The target was a bacterial pilus assembly protein.

Target sequence: MNKKRVILDTGPLVAFLNKSDRYHEWAVMQFARLLPPFYTCEAVLSESCFLLRNYEKGLINIFQLLERELLKIAFNLQDEFSAISILLNKYNNVPISLADGCLVRMAEQITNSCICTLDSDFKIYRKDKRKIIPILMPEDL

Starting nanobody, numbered sequentially along its chain: QVQLQESGGGLVQAGGSLRLSCAVSGIDFSDVYLYWYRQAPGKQRELVAIIFDNGTTNYADSAKGRFTISRDNTKNTVYLQMDNLKPEDTAVYYCNALTDVDFYWGQGTQVTVSS

In silico complex, binder last:
């Protein structure tokens, strides 16, 4: 059976590590039900570090997830910056971030993958020019 | 040094019941999310039930109404009560613990439901 590879956005990562987050229980469910590692990019880690900077052990726990291999960086921006530039220009009328672009590109590169996110704008983004990106997100979004 | 030890598996006829137990040591039991997975031959693992550190629970659709997860913080033990068992419930059942930074798997206990 094909393994479903999970690409992890900032929202679920922050929700998992912050017990006060509205989506904390949903994020824990995803970490419990899905097979690690969860794949991500440095742009997501940068956003996550900033959002968790005042949370007790927030930064330490991000790096522990990497050390324990629950989370894995699987993107090289230097190799992909031309593709990212095109994606960001394509969606310049949506509040797309660098992290969003990296995650869309990761979905193009990693076979049998989905993006775990709290950002419904991923319903707008496409991979491989016009294909819908498989998304894992809470039903109320 | 974290250890999860499952027990209570075995052979049971369809419609019967089993209670799985998982003794947890080497970790602060109050700071973990506890859950049961199962894996049948040739199939992917599936989450059966989870109990959060605040006591709330969630169940897979296949387990709702038949299975009950609970925890006893005084015994550092998580339980899965399985009622009205069906042959498709046949699998190895794993106790699991998830923390903010890690997860742990037990060795598994076999549950076999005969028709």
């Amino acid at each position: 059976m094909n393994k479903k590879r999970v690409i992890l956005d900032t929202g679920p990562l922050v929700a998992f590590l912050n017990k006060s987050d509205r989506y904390h229980e949903w994020a824990v469910m995803q970490f419990a039900r899905l097979l690690p590692p969860f794949y991500t990019c440095e742009a997501v880690l940068s956003e996550s570090c900033f959002l968790l900077r005042n949370y007790e052990k927030g930064l330490i726990n991000i790096f522990q997830l990497l050390e324990r291999e629950l989370l894995k960086i699987a993107f090289n921006l230097q190799d992909e910056f031309s593709a990212i530039s095109i994606l960001l220009n394509k969606y310049n009328n949506v509040p797309i971030s660098l992290a969003d672009g990296c995650l869309v590109r990761m979905a193009e590169q990693i076979t049998n993958s989905c993006i775990c996110t709290l950002d419904s704008d991923f319903k707008i983004y496409r991979k491989d020019k016009r294909k819908i990106i498989p998304i894992l997100m809470p039903e109320d979004l | 040094q974290v250890q999860l030890q499952e027990s209570g598996g075995g052979l049971v006829q369809a419609g019967g019941s089993l209670r799985l137990s998982c003794a947890v040591s080497g970790i602060d039991f109050s700071d973990v999310y506890l859950y049961w997975y199962r894996q049948a031959p040739g199939k992917q693992r599936e989450l059966v039930a989870i109990i959060f550190d605040n006591g709330t629970t969630n169940y897979a659709d296949s387990a709702k109404g038949r299975f009950t997860i609970s925890r006893d913080n005084t015994k550092n033990t998580v339980y899965l009560q399985m009622d009205n068992l069906k042959p498709e419930d046949t699998a190895v059942y794993y106790c699991n613990a998830l923390t903010d930074v890690d997860f742990y798997w037990g060795q598994g206990t076999q549950v076999t439901v005969s028709s």

Every structure and every effect on binding described here was predicted by computation rather than measured.

## Variant 1: positions 33 and 99

Tyr33Phe + Thr99Ala was disfavored by the calculation. In the binder's CDR1, Tyr33 had hydrogen bonded to target His24 and rested against Val28. Phenylalanine lay against both but lacked the hydroxyl needed for that bond. In CDR3, Ala99 gave up the threonine's faint contact with target Phe16. The missing hydrogen bond was a plausible cause, although the edits were not tested separately and contacts also shifted elsewhere. The starting design was kept.

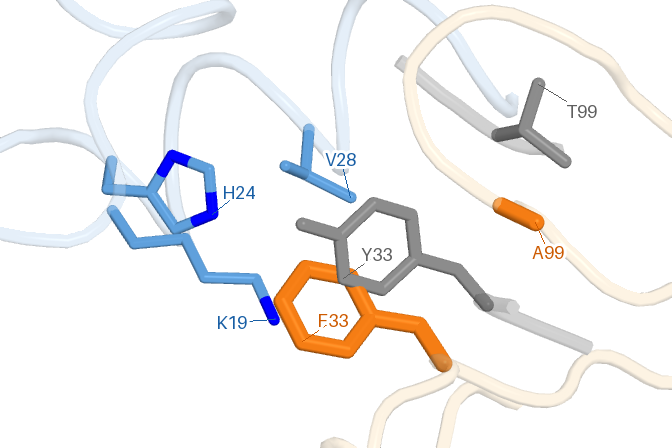
Tyr33Phe + Thr99Ala near target Lys19, His24 and Val28, with old side chains in gray, new ones in orange and target residues in blue. These views use one predicted model apiece and draw its polar contacts as dashes; the discussion ignores those that don't recur across predictions.

## Variant 2: positions 53 and 100

Asp53Glu + Asp100Asn left predicted affinity about the same. The longer glutamate in CDR2 preserved the aspartate's salt bridge to target Lys19, suggesting some latitude in the length of this acid. In CDR3, Asp100 had only grazed target Phe16, Leu17, Asn61 and Leu65, whereas the neutral asparagine settled against Leu17. Neither edit was retained.

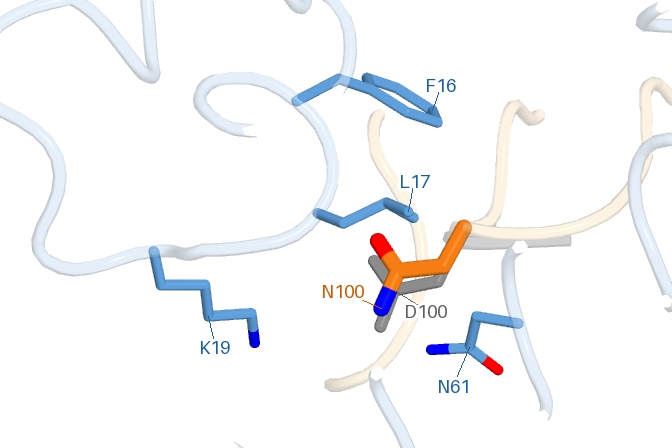
Asp100Asn with target Phe16, Leu17, Lys19 and Asn61.

## Variant 3: position 54

Asn54Asp made no appreciable difference to computed binding. The CDR2 asparagine had made only marginal contact with target Glu25, and aspartate placed a negative charge near that acid. Like charges repel, but water may have screened them at this lightly engaged position. The starting design remained the best design so far.

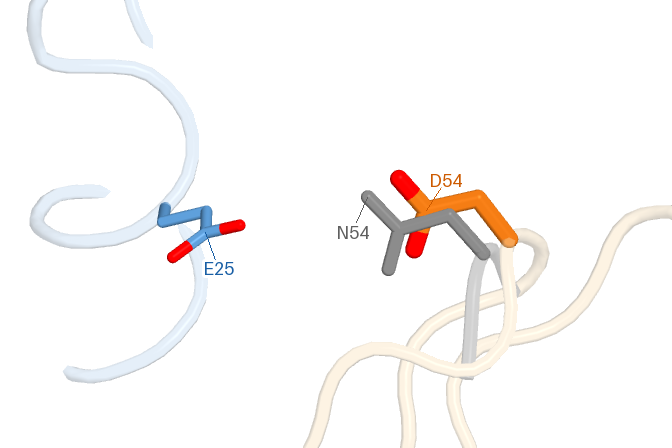
Asn54Asp beside target Glu25.

## Variant 4: positions 50 and 52

Ile50Phe + Phe52Val was a far poorer predicted binder. Both CDR2 residues had lain against a helical stretch of the target, Ile50 on Met29 and Phe52 on Glu25 and Val28. The variant could not be placed on the target with confidence, so its contacts were unknown. Enlarging one side chain while shrinking the other may have spoiled the fit, but neither edit could be blamed individually. Both were discarded.

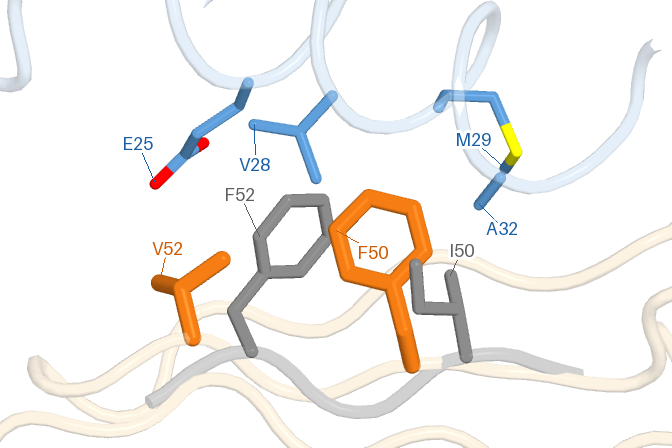
Ile50Phe + Phe52Val with target Glu25, Val28, Met29 and Ala32.

## Variant 5: positions 52 and 100

With Phe52Tyr + Asp100Asn, predicted affinity was essentially unchanged. Tyrosine preserved the ring's contacts with target Glu25 and Val28 and added a hydrogen bond to the Glu25 backbone. Binder Asn100 again leaned on target Leu17. An added hydrogen bond need not bring a net gain, since its partners must first give up their bonds to water. The pair was not carried forward.

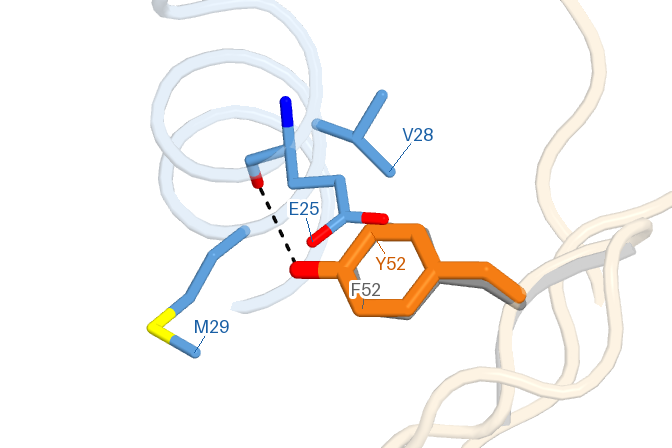
Phe52Tyr with target Glu25, Val28 and Met29.

## Variant 6: positions 35 and 54

Tyr35Lys + Asn54Ser was favored by the calculation. In CDR1, Tyr35 had pressed on target Ala32, which the more slender lysine only brushed. In CDR2, Ser54 hydrogen bonded to target Glu25, improving on the asparagine's marginal contact.

Elsewhere, binder Leu47 reached target Ala32, Val101 reached Leu65, and Asp100 formed a salt bridge with Lys57, while binder Tyr37 and Arg45 lost their contacts with target Arg33 and Leu35, respectively. Removing the bulky ring may have let the nanobody seat differently, though several of these shifts had also occurred in the disfavored variant 1. With both edits, this became the best design so far.

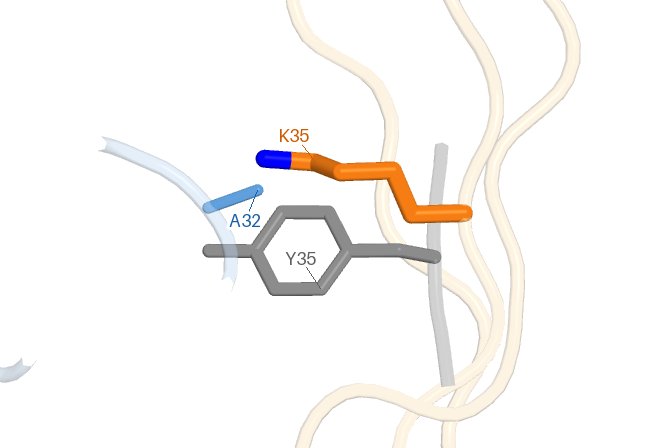
Tyr35Lys beside target Ala32.

## Variant 7: position 58

Computed binding went down sharply with Asn58Tyr. The CDR2 asparagine had rested on target Met29, and tyrosine did too, but the binder's framework residue Leu47 lost its own contact with that methionine. Aromatic rings often pair well with methionine; here the larger side chain may have crowded out a neighbor. Asn58 was kept.

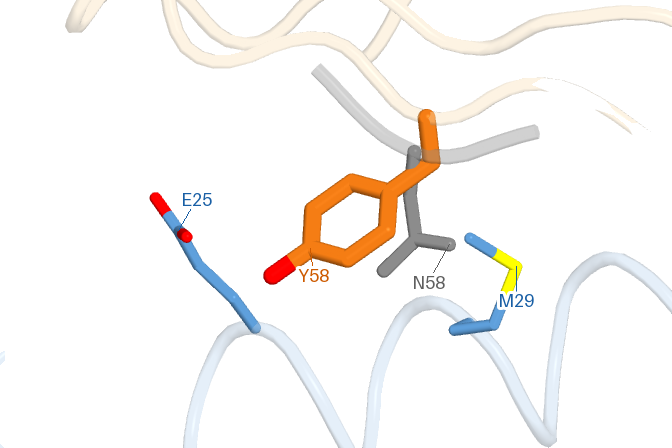
Asn58Tyr with target Glu25 and Met29.

## Variant 8: position 54

Ser54Asn was neutral in the calculation. The restored asparagine now hydrogen bonded to target Glu25 just as serine had, so either small polar side chain could serve. Because this variant differed from the start only by Tyr35Lys, it pointed to that edit as the main source of the gain in variant 6. Ser54 stayed in the best design so far.

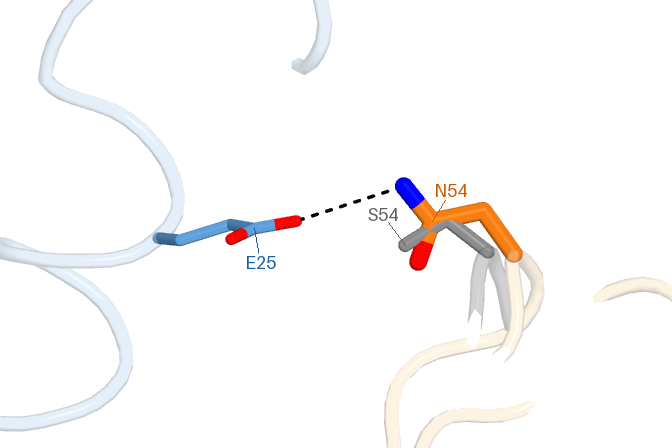
Ser54Asn beside target Glu25.

## Variant 9: position 59

Tyr59Leu was expected neither to help nor to hurt. This CDR2 tyrosine had only skimmed target Met29, and leucine made no consistent contact with the target. The ring apparently contributed little to the interface, and the edit was not adopted.

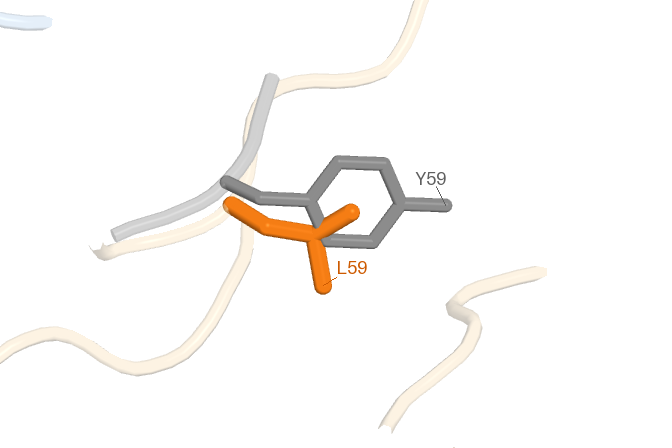
Tyr59Leu, with no target residue close enough to be drawn.

## Variant 10: position 52

Predicted affinity fell steeply with Phe52His. Phenylalanine had covered target Glu25 and Val28, whereas histidine hardly reached Glu25 and lost Val28. Binder Asp100 also switched its salt bridge from target Lys57 to Lys19, suggesting a wider rearrangement. The smaller, more polar ring was probably a poor match for valine and the hydrocarbon stem of glutamate. Phe52 was retained.

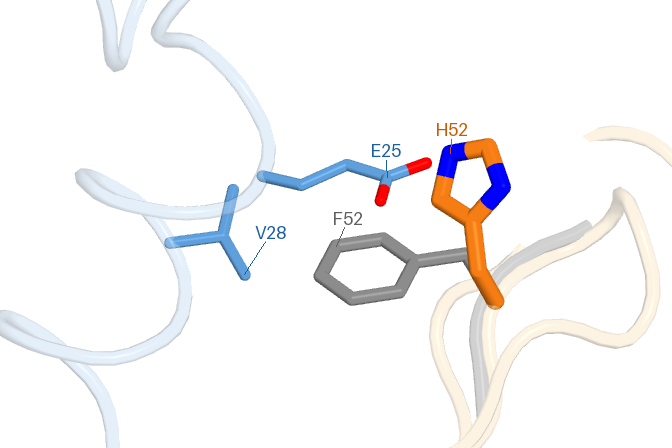
Phe52His with target Glu25 and Val28.

## Variant 11: positions 52 and 53

Phe52Tyr + Asp53Ser was strongly disfavored by the calculation. Before the edits, Phe52 had lain on target Glu25 and Val28, and Asp53 had paired with target Lys19. No reliable binding arrangement emerged afterward. Uncharged serine could not form a salt bridge, but the accompanying tyrosine made it impossible to assign the loss to that change. Both edits were dropped.

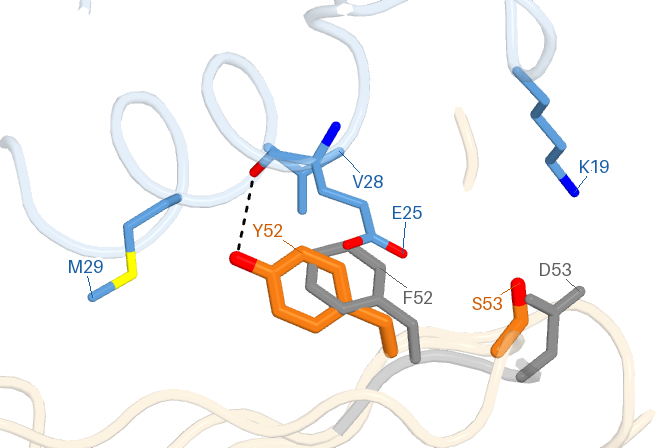
Phe52Tyr + Asp53Ser with target Lys19, Glu25, Val28 and Met29.

## Variant 12: position 100

Asp100Tyr left computed binding roughly level. The CDR3 aspartate's salt bridge to target Lys57 gave way to glancing contacts between tyrosine and target Phe16, Leu17 and Asn61. That ion pair therefore appeared dispensable, as those involving a flexible surface lysine often are. The best design so far kept Asp100.

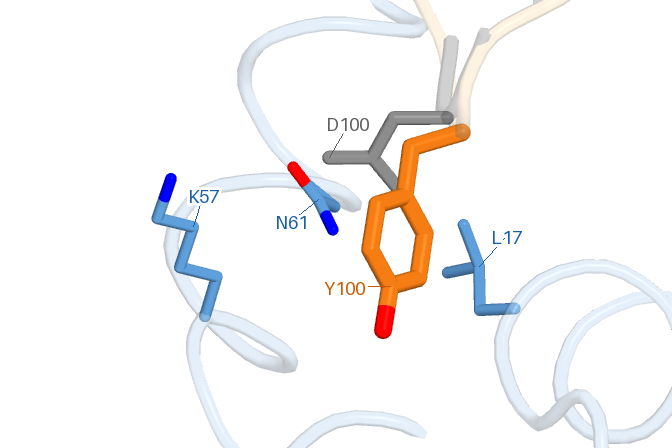
Asp100Tyr with target Leu17, Lys57 and Asn61.

## Variant 13: position 101

Val101Asn was expected to hurt binding badly. This CDR3 valine had nestled against Asn61, Gln64 and Leu65 on a target helix. Asparagine stayed against Asn61 and Gln64 and hydrogen bonded to Asn61, but lost Leu65. Among other shifts, binder Tyr33 no longer rested on target His24, and Leu47 left Ala32. The site seemed to need a nonpolar side chain against the leucine more than a polar partner for the asparagine. Val101 was kept.

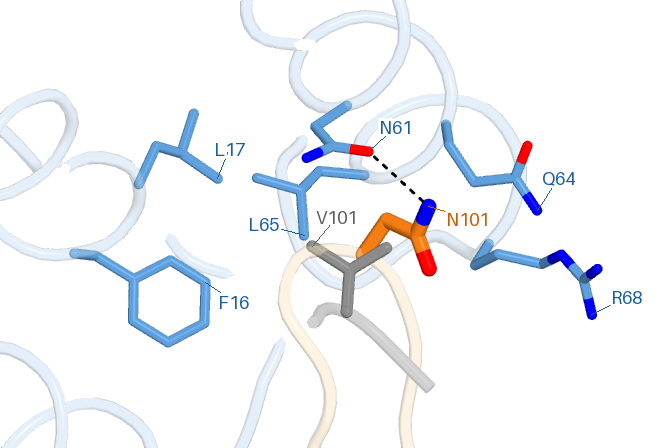
Val101Asn with target Phe16, Leu17, Asn61, Gln64, Leu65 and Arg68.

## Variant 14: position 52

Phe52Tyr on its own gave a much poorer predicted binder. Where phenylalanine had fitted against target Glu25 and Val28, the tyrosine variant yielded no trustworthy complex. Tyrosine had been tolerated in variant 5, which carried Tyr35, Asn54 and Asn100, so its effect apparently depended on the surrounding binder sequence, for reasons the contacts did not reveal. This edit alone could also have accounted for the loss in variant 11. It was not retained.

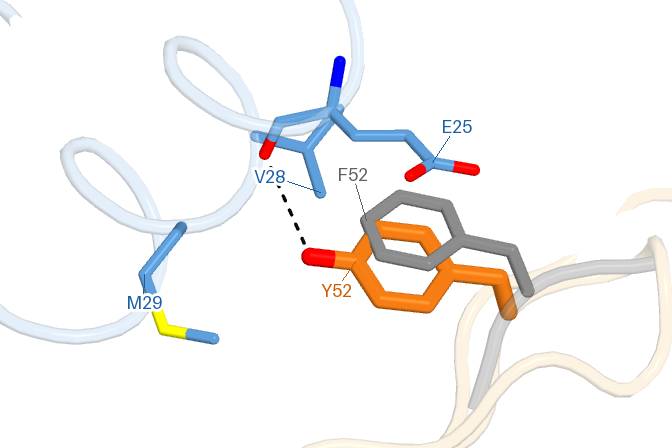
Phe52Tyr with target Glu25, Val28 and Met29.

## Variant 15: position 102

Predicted affinity rose with Asp102Ile. The CDR3 aspartate had formed a salt bridge with target Arg68, and isoleucine instead lay against the same residue. Arginine has a hydrocarbon stem and a flat head group, both of which can accept nonpolar contact. Covering that surface may have been worth more than an ion pair competing with water. The edit joined Tyr35Lys + Asn54Ser in the best design so far.

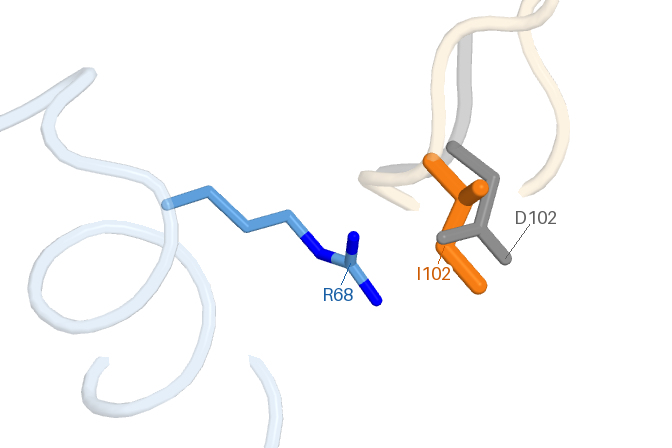
Asp102Ile beside target Arg68.

## Variant 16: position 103

Computed binding went up with Phe103Asn. The CDR3 phenylalanine had rested on Leu70 in a target loop, and asparagine kept only a light contact there. Meanwhile, binder Val101 gained contact with target Phe16. Removing the ring may have allowed CDR3 to settle more closely around that valine, an indirect benefit that could have outweighed the reduced contact with Leu70. The edit was kept.

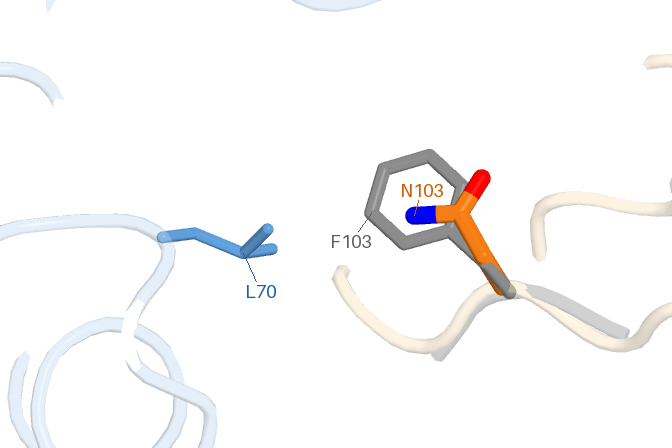
Phe103Asn beside target Leu70.

## What the target wanted from a binder

The best design overall carried Tyr35Lys + Asn54Ser + Asp102Ile + Phe103Asn. It was a far better predicted binder than the start, and its interface was modelled with confidence.

Final sequence: QVQLQESGGGLVQAGGSLRLSCAVSGIDFSDVYLKWYRQAPGKQRELVAIIFDSGTTNYADSAKGRFTISRDNTKNTVYLQMDNLKPEDTAVYYCNALTDVINYWGQGTQVTVSS

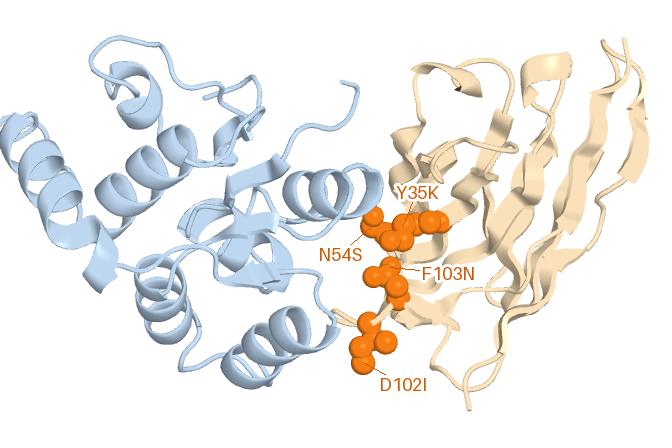
The whole final complex, with the target in pale blue, the binder in pale orange and side chains that differ from the start as orange spheres.

The predictions favored nonpolar contact with two helical regions of the target. On one, binder Phe52 covered Glu25 and Val28, while Leu47 and a compact Asn58 shared Met29. On the other, a small hydrophobic residue, Val101, met Asn61, Gln64 and Leu65 and also reached Phe16, while isoleucine at binder position 102 suited target Arg68 better than aspartate did. Lysine at binder position 35 and asparagine at 103 were preferred to the original aromatic rings, despite touching the target less.

Polar contacts accompanied this packing. Binder Tyr33 hydrogen bonded to target His24, and an acid at position 53 paired with target Lys19, although neither was tested in isolation. Binder positions 54, 59 and 100 tolerated the replacements tried.

The calculations argued against replacing Phe52 with histidine or, in the improved background, tyrosine; against changing binder positions 50 and 52 together to phenylalanine and valine; against a bulky ring at 58; and against a polar side chain at 101. An extra hydrogen bond or salt bridge was not in itself a reliable route to higher predicted affinity.